# Editing a minibinder against a Knr4/Smi1-like protein

The target is a Knr4/Smi1-like domain-containing protein from Cystobacterineae, and the sequence used here may cover just one domain. The binding site combines helices, strands and loops, mixing aromatic side chains with charged ones. The binder has 63 residues and forms two helices joined by a loop.

Target sequence: MPTPLRTFEGGPPLTPEDLRSFEQQHGLALPASYEEFLLKTNGGRPERDLLALTGLEGNPRARIHLFFGLNDPVESCNLDWNLEVFKDRIPVGLIPIATTEGTDKICLCVAGERAGAVFYWDGHASPDERNLYALAGDFTSFLSSLHADELSPKTH

Starting binder: MLEKIIYKITHKIIEKAFYKAVEKLDFRSEEYSKLLKIFNFLIYLLDIIYEKVKKIVKKIKNQ

Here is the predicted structure of the unmutated complex.
């Protein structure tokens, strides 16, 4: 049972037709759970924004700054803009669906047997280095894994 | 070896220039999005150049 994730400052409300047009334009079939997420919030800044990174040396946690949406007046907040900008660097079959506070991306697998799986893409890795880290087997599990900071930061 | 060190230094310089250029910008501004697009394109070019230089160095070492 997925816990709803509130977001803030998302794009304008979407219709199912908006999603169908996006999918047709890009030749994509989005997982149903991600489509539902877009219909409810259309991107934005998540209330629970922390995720754990397994295998990424020296940085065991990352913070999601923004989930991308559609029809946002700010072009870099949109799925289609990020698809185009990162198409030559992110592996085929993955699409960027969120950015961290830096420039690394959260990617959704939209092809093959791993369709629905979520990955962290390290945009700072050199071509010789590992740049993909598995986060969840499906989008619902990914959302459920997000958490917020503890109330009392380091004071004791 | 040397080519990877140069890559890492160049990447850091581009990275610092980007974050310096955007430090006072609203993340949602058109200026931020333009600078991000330029930053990403520069890293893409750096990656291509690095791969080409790496191949050239490997050929010289194997002669």
């Amino acid at each position: 049972m997925p816990t709803p994730l509130r977001t803030f400052e998302g794009g304008p409300p979407l219709t199912p037709e908006d999603l169908r047009s996006f999918e047709q334009q890009h030749g994509l079939a989005l997982p149903a759970s991600y489509e539902e997420f877009l219909l409810k919030t259309n991107g934005g800044r998540p209330e629970r924004d922390l995720l754990a990174l397994t295998g990424l040396e020296g940085n065991p946690r990352a913070r999601i700054h923004l989930f991308f949406g559609l029809n946002d007046p700010v072009e870099s907040c949109n799925l289609d803009w990020n698809l185009e900008v990162f198409k030559d660097r992110i592996p085929v079959g993955l699409i960027p669906i969120a950015t961290t506070e830096g420039t690394d991306k959260i990617c959704l697998c939209v092809a093959g047997e791993r369709a629905g799986a979520v990955f962290y893409w390290d945009g700072h890795a050199s071509p010789d280095e590992r740049n993909l880290y598995a986060l969840a087997g499906d989008f619902t599990s990914f959302l459920s894994s997000l958490h917020a900071d503890e109330l009392s930061p380091k004071t004791h | 070896m040397l080519e990877k060190i140069i890559y890492k230094i160049t990447h850091k310089i581009i990275e610092k220039a980007f974050y310096k250029a955007v430090e006072k910008l609203d993340f949602r501004s058109e200026e931020y999005s333009k600078l991000l697009k330029i930053f990403n394109f520069l890293i893409y070019l750096l990656d291509i150049i690095y791969e080409k230089v790496k191949k050239i160095v490997k050929k010289i070492k194997n002669q």

Every structure here is computed, and every outcome comes from comparing predicted interfaces, with nothing measured. Each variant is built on the best design so far, called the reference, and compared with it. All edits are in the binder.

## 1. What happens to binding with p.Glu51Tyr?

Predicted binding gets weaker. Binder Glu51, in the second helix, rests against target Pro127. Aromatic rings often pair well with proline, but the model cannot place this variant reliably. A bulky, rigid ring may fit poorly here.

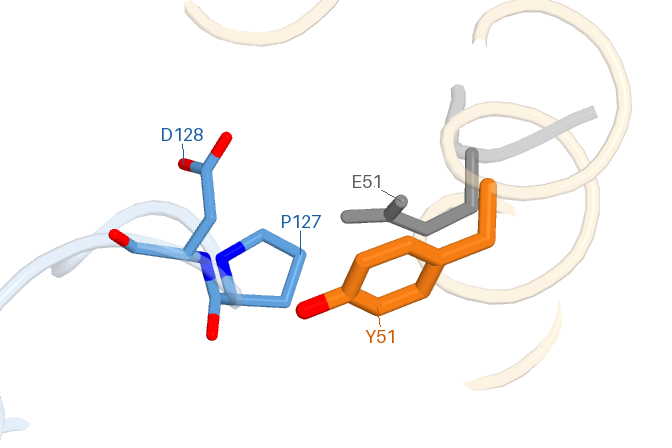
The p.Glu51Tyr edit near target Pro127 and Asp128, with the old side chain gray, the new one orange and target residues blue. The close-ups each come from a single predicted structure, whose polar contacts are dashed; the discussion ignores those that don't recur across predictions.

## 2. Does p.Glu15Asp bind more tightly than the reference?

No, it is predicted to bind about as tightly. In the first helix, binder Glu15 lies against target His124 and hydrogen-bonds to it. The shorter Asp keeps the bond but loses the packing, suggesting that the packing adds little. Glu stays.

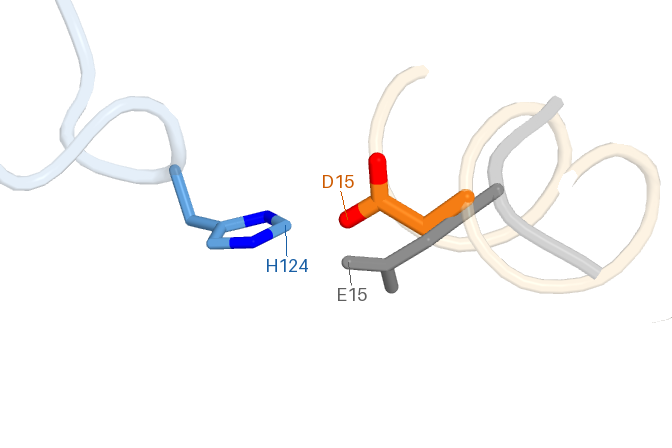
The p.Glu15Asp edit beside target His124.

## 3. If we introduce p.Tyr50Leu, does binding go down?

Yes, it is predicted to drop. Binder Tyr50, in the second helix, covers target Pro127 and Asp128 and hydrogen-bonds to the latter. Leu has neither the ring nor the hydroxyl, and the variant's position on the target becomes uncertain. Either loss could be responsible.

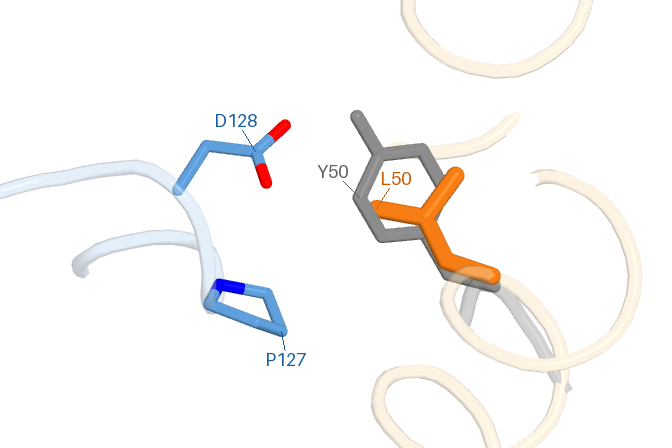
The p.Tyr50Leu variant laid onto the earlier design's pose, with target Pro127 and Asp128.

## 4. Does p.Ser33Tyr impair binding?

Yes, modelled binding is impaired. Binder Ser33, early in the second helix, only grazes target Glu75, Ser76 and Trp81. With Tyr, no dependable binding arrangement emerges, perhaps because the space suits only a small side chain.

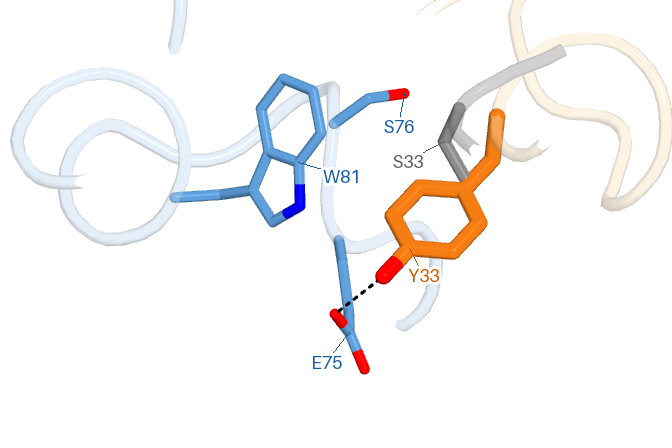
The p.Ser33Tyr edit near target Glu75, Ser76 and Trp81.

## 5. What do p.Glu15His, p.Phe27Tyr and p.Ser33Asn do to binding?

Together they weaken it in the prediction. The edits replace the acid facing target His124, add a hydroxyl to the loop ring lying on target His65 and Leu66, and enlarge binder Ser33. The resulting complex is too uncertain to show which is responsible.

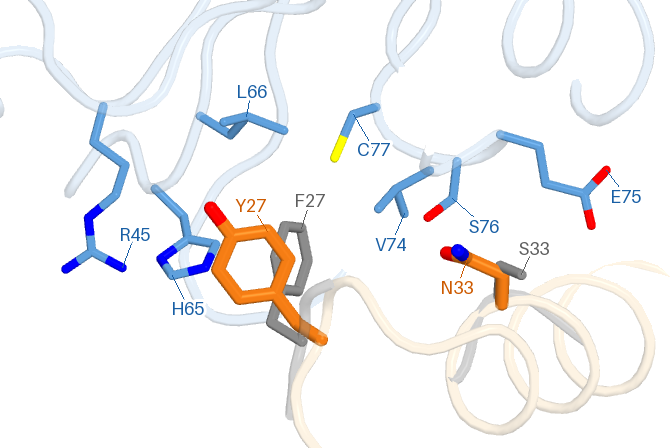
The p.Phe27Tyr and p.Ser33Asn edits laid onto the earlier design's pose, near target His65, Leu66, Glu75 and Ser76.

## 6. Do p.Glu15Asp, p.Arg28Met and p.Tyr44Arg give a tighter binder?

No, predicted binding is weaker, and the new contacts cannot be trusted. In the reference, binder Arg28 reaches from the loop to target Val74 and hydrogen-bonds to the backbone of target Glu9, a bond Met cannot donate. Binder Tyr44, in the second helix, lies on target Asp88 and Arg89, where another Arg could meet both attraction and repulsion. Since p.Glu15Asp alone is neutral, suspicion falls on the other edits or the combination.

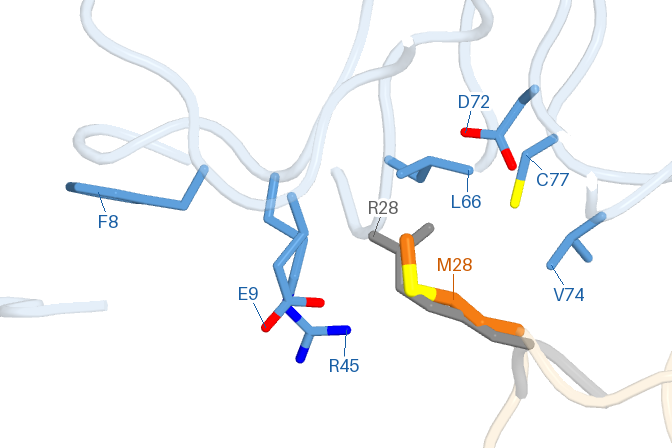
The p.Arg28Met edit near target Glu9, Arg45, Val74 and Cys77.

## 7. With p.Glu15Asp, p.Tyr19Lys and p.Phe27Tyr, does binding go down?

Yes, computed binding falls, and the model again finds no convincing placement. Binder Tyr19, in the first helix, only brushes target Gly102, Thr103 and His124 in the reference. Tyr27 also appears in variant 5, so its hydroxyl may be unwelcome near target His65 and Leu66, but neither variant isolates it.

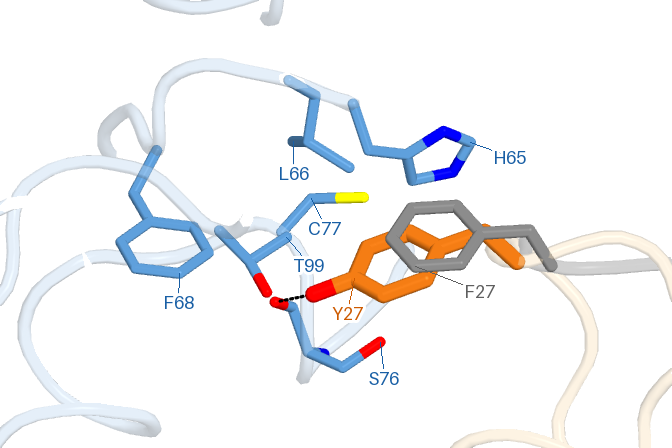
The p.Phe27Tyr edit near target His65, Leu66 and Thr99.

## 8. Does p.Glu51Met impair binding?

No, it greatly improves predicted binding. Where binder Glu51 touches only target Pro127, Met51 lies against both Pro127 and Asp128. The edit removes a negative charge near an acidic target loop and supplies a flexible, nonpolar chain. Tyr also removes the charge yet fares worse, so shape probably matters too. This variant becomes the reference.

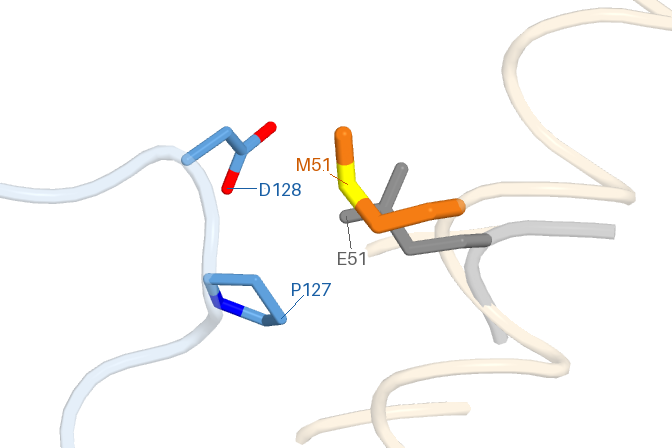
The p.Glu51Met edit beside target Pro127 and Asp128.

## 9. What happens to binding if we go with p.Lys37Arg?

Very little changes in the prediction. Binder Lys37, in the second helix, leans on target Trp81 and Val85. Arg keeps the charge and touches only Trp81, while binder Arg28 regains its hydrogen bond to the target Glu9 backbone. The reference stands.

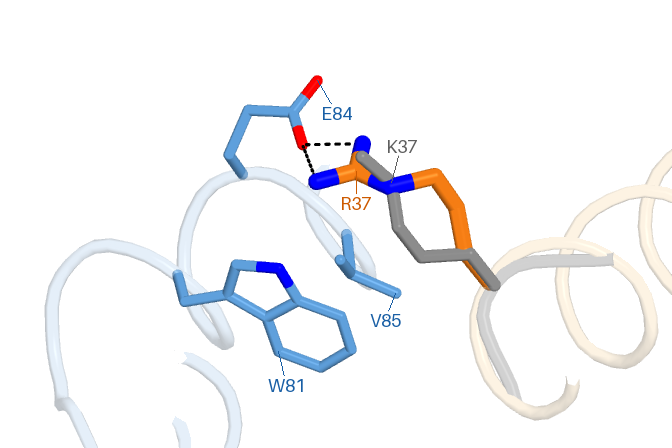
The p.Lys37Arg edit near target Trp81, Glu84 and Val85.

## 10. Do p.Tyr19Lys, p.Arg28Ser and p.Ile43Glu tighten binding?

No, the variant is predicted to bind far less tightly. Binder Lys19 makes no lasting target contact, and Ser28 still touches target Val74. In the second helix, Glu43 swaps Ile's packing against target Arg89 for a salt bridge. That bridge may not repay the cost of stripping water from a new charge, although the edits cannot be separated.

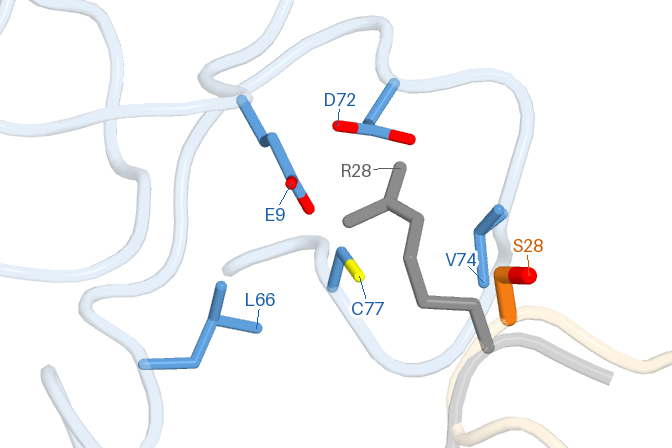
The p.Arg28Ser edit near target Glu9, Val74 and Cys77.

## 11. If we introduce p.Lys8His, p.Phe27Ile and p.Arg28Asp, does binding drop?

No, it holds roughly steady in the model. In the first helix, binder His8 replaces a salt bridge to target Glu129 with a hydrogen bond. Binder Ile27 keeps target His65 but gives up Leu66 and Thr99, and Asp28 still meets target Val74. These positions seem tolerant, though gains and losses could cancel. None of the edits is kept.

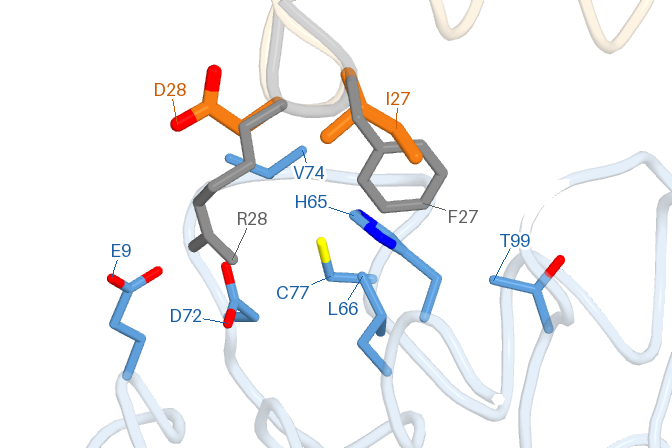
The p.Phe27Ile and p.Arg28Asp edits near target Glu9, His65, Leu66, Val74 and Thr99.

## 12. Does p.Phe27Asn impair binding?

No, predicted binding is left about intact. Binder Asn27 loses the ring's contacts with target Leu66 and Thr99, but stays against target His65 and adds a hydrogen bond to it. This loop position apparently does not need an aromatic side chain. The reference is unchanged.

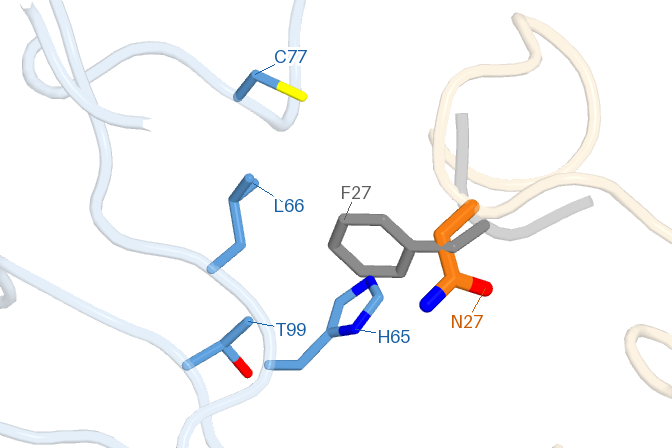
The p.Phe27Asn edit near target His65, Leu66 and Thr99.

## 13. What happens to binding with p.Asn40Asp, p.Ile43Val and p.Lys54Tyr?

It is predicted to get much weaker. Binder Asn40, midway along the second helix, sits against target Val85 and Phe86 and hydrogen-bonds to both the Val85 backbone and target Arg89. Asp forms a salt bridge with Arg89 but cannot donate the backbone bond. Binder Val43 still touches Arg89, while Tyr54 trades a salt bridge with target Asp128 for simple packing. The lost polar links are plausible causes, but no edit is isolated.

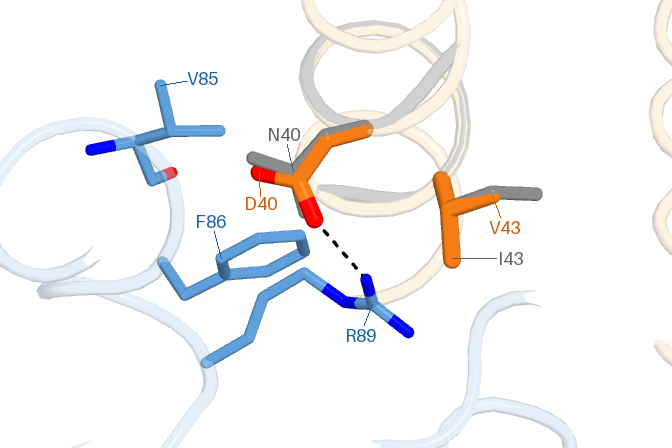
The p.Asn40Asp and p.Ile43Val edits beside target Val85, Phe86 and Arg89.

## 14. Do p.Ser33Phe, p.Asn40Met and p.Met51Tyr beat the reference?

No, computed binding is far weaker, and the binder cannot be placed with any certainty. Phe33 removes the hydroxyl that now bonds to target Ser76, and Met40 lacks the amide that links target Val85 and Arg89. Tyr51 gives up the favorable Met and repeats the residue from variant 1. Any of them could contribute.

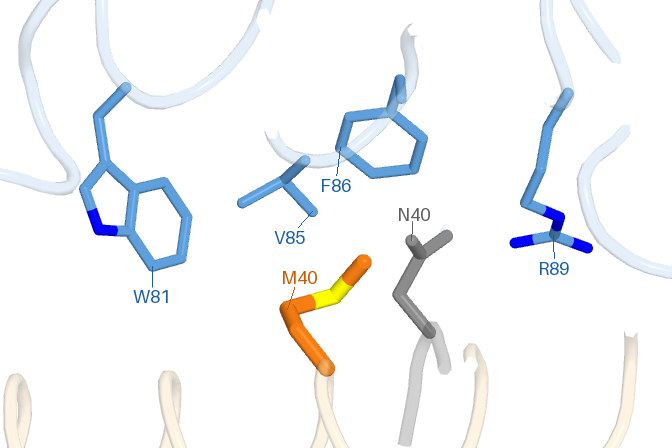
The p.Asn40Met edit near target Trp81, Val85, Phe86 and Arg89.

## 15. With p.Tyr19Ser, does binding go down?

No, the prediction stays about level. Binder Tyr19 only skims target Gly102 and Thr103, and Ser makes no persistent contact at all. The ring seems to contribute little, though the edit is not carried forward.

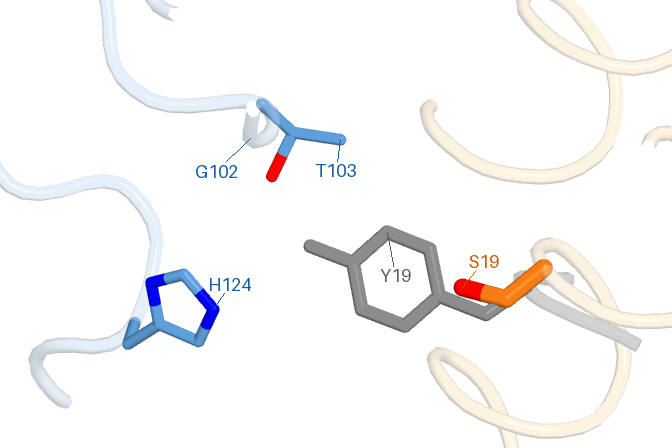
The p.Tyr19Ser edit near target Gly102, Thr103 and His124.

## 16. Is binding impaired by p.Lys37Val?

No, modelled binding is essentially unchanged. Binder Val37 loses touch with target Val85 but still meets Trp81. Lys, Arg and Val perform alike, which suggests that covering this tryptophan matters more than carrying a charge. Lys stays in the reference.

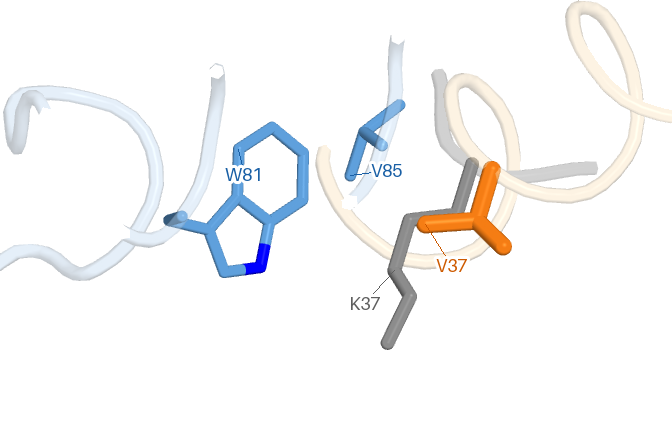
The p.Lys37Val edit beside target Trp81 and Val85.

## 17. What does p.Asn40Leu do to binding?

It weakens predicted binding sharply. Leu is about the size of Asn and still contacts target Val85 and Phe86, but both hydrogen bonds disappear. Binder Ile43 and Tyr44 also lose their hold on target Arg89. New contacts from binder Tyr19, Arg28 and Lys37, to target Gly102, Glu9 and Glu75 respectively, do not compensate.

This single edit suggests that the Asn amide anchors the helix and holds target Arg89 in place for neighboring binder residues. That reading also fits the losses in the Asp40 and Met40 variants.

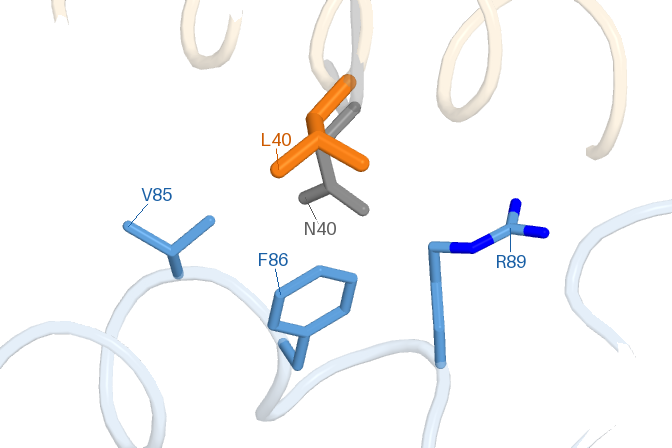
The p.Asn40Leu edit beside target Val85, Phe86 and Arg89.

## 18. Do p.Val22Ile, p.Glu30Asn and p.Lys37Arg make binding tighter?

Yes, the variant is predicted to bind more tightly. Binder Ile22, in the first helix, has no stable target contact, just like Val. Binder Asn30, at the start of the second helix, now brushes target Pro73, Val74 and Glu75, and Arg37 keeps target Trp81 and Val85. Elsewhere, binder Ser33 gains a bond to the target Ser76 backbone and Leu36 reaches target Phe86, while Arg28 leaves target Val74.

Removing an acid near target Glu75 may let the helix settle closer. Arg37 alone is neutral, but the gain can only be assigned to the set. All three edits enter the reference.

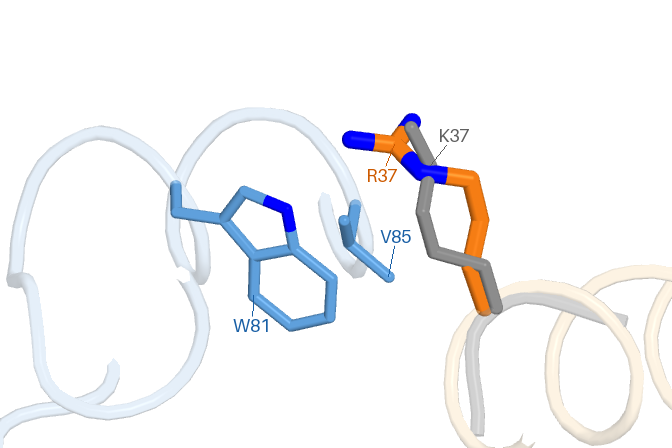
The p.Lys37Arg edit beside target Trp81 and Val85.

## 19. If we introduce p.Phe27Leu, does binding go down?

No, predicted binding goes up. Binder Leu27 keeps target His65 and lets go of Leu66, while binder Asn30 gains hydrogen bonds to the backbone of target Pro73 and Glu75. A smaller loop residue may help Asn30 settle in. The Ile27 and Asn27 variants, which showed no gain, both still had Glu30, so the benefit may depend on that neighbor. The edit is kept.

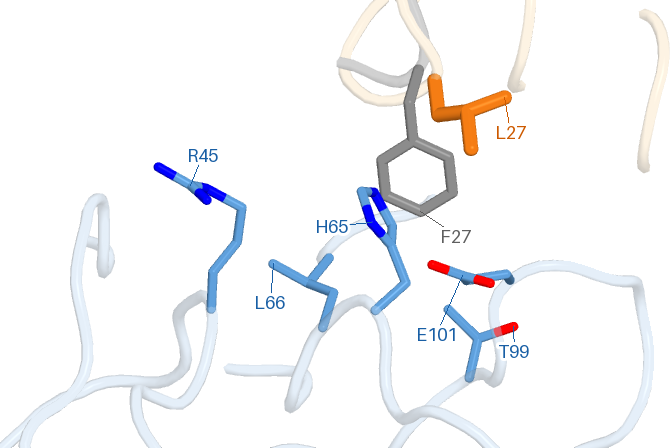
The p.Phe27Leu edit near target His65, Leu66 and Thr99.

## What this target wants from a binder

The best design is variant 19, carrying p.Val22Ile, p.Phe27Leu, p.Glu30Asn, p.Lys37Arg and p.Glu51Met. Its interface is modelled with confidence, and its predicted binding is far better than that of the starting binder.

Final binder: MLEKIIYKITHKIIEKAFYKAIEKLDLRSNEYSKLLRIFNFLIYLLDIIYMKVKKIVKKIKNQ

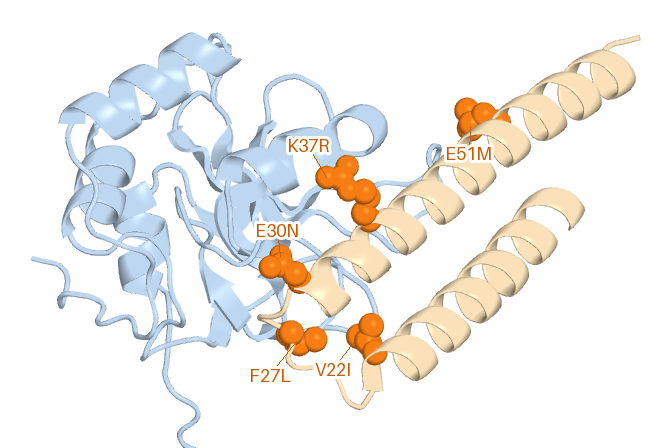
The final complex, with the target pale blue, the binder pale orange and the side chains that differ from the start as orange spheres.

The predictions favor a second helix anchored by Asn40, whose amide bonds to the target Val85 backbone and to Arg89. Binder Ile43, Tyr44 and Asp47 surround that arginine, while Leu36 and Arg37 cover target Trp81. Near target Pro127 and Asp128, they favor Tyr at binder position 50 and flexible, uncharged Met at 51, although Met retains only its Pro127 contact in the final model. Binder Lys4, Lys8 and Lys54 pair with the acidic target residues Asp128 and Glu129, but none is tested alone.

Along target Pro73 to Ser76, the models favor small polar side chains that bond to the backbone, namely binder Asn30 and Ser33, with Leu27 nearby against target His65. Binder positions 15, 19 and 37 tolerate the single edits tried there.

The predictions argue against Leu at binder positions 40 and 50 and against Tyr at 33 and 51. They also caution against trusting a new salt bridge on its own, since both variants that add one to target Arg89 are predicted to bind far more weakly.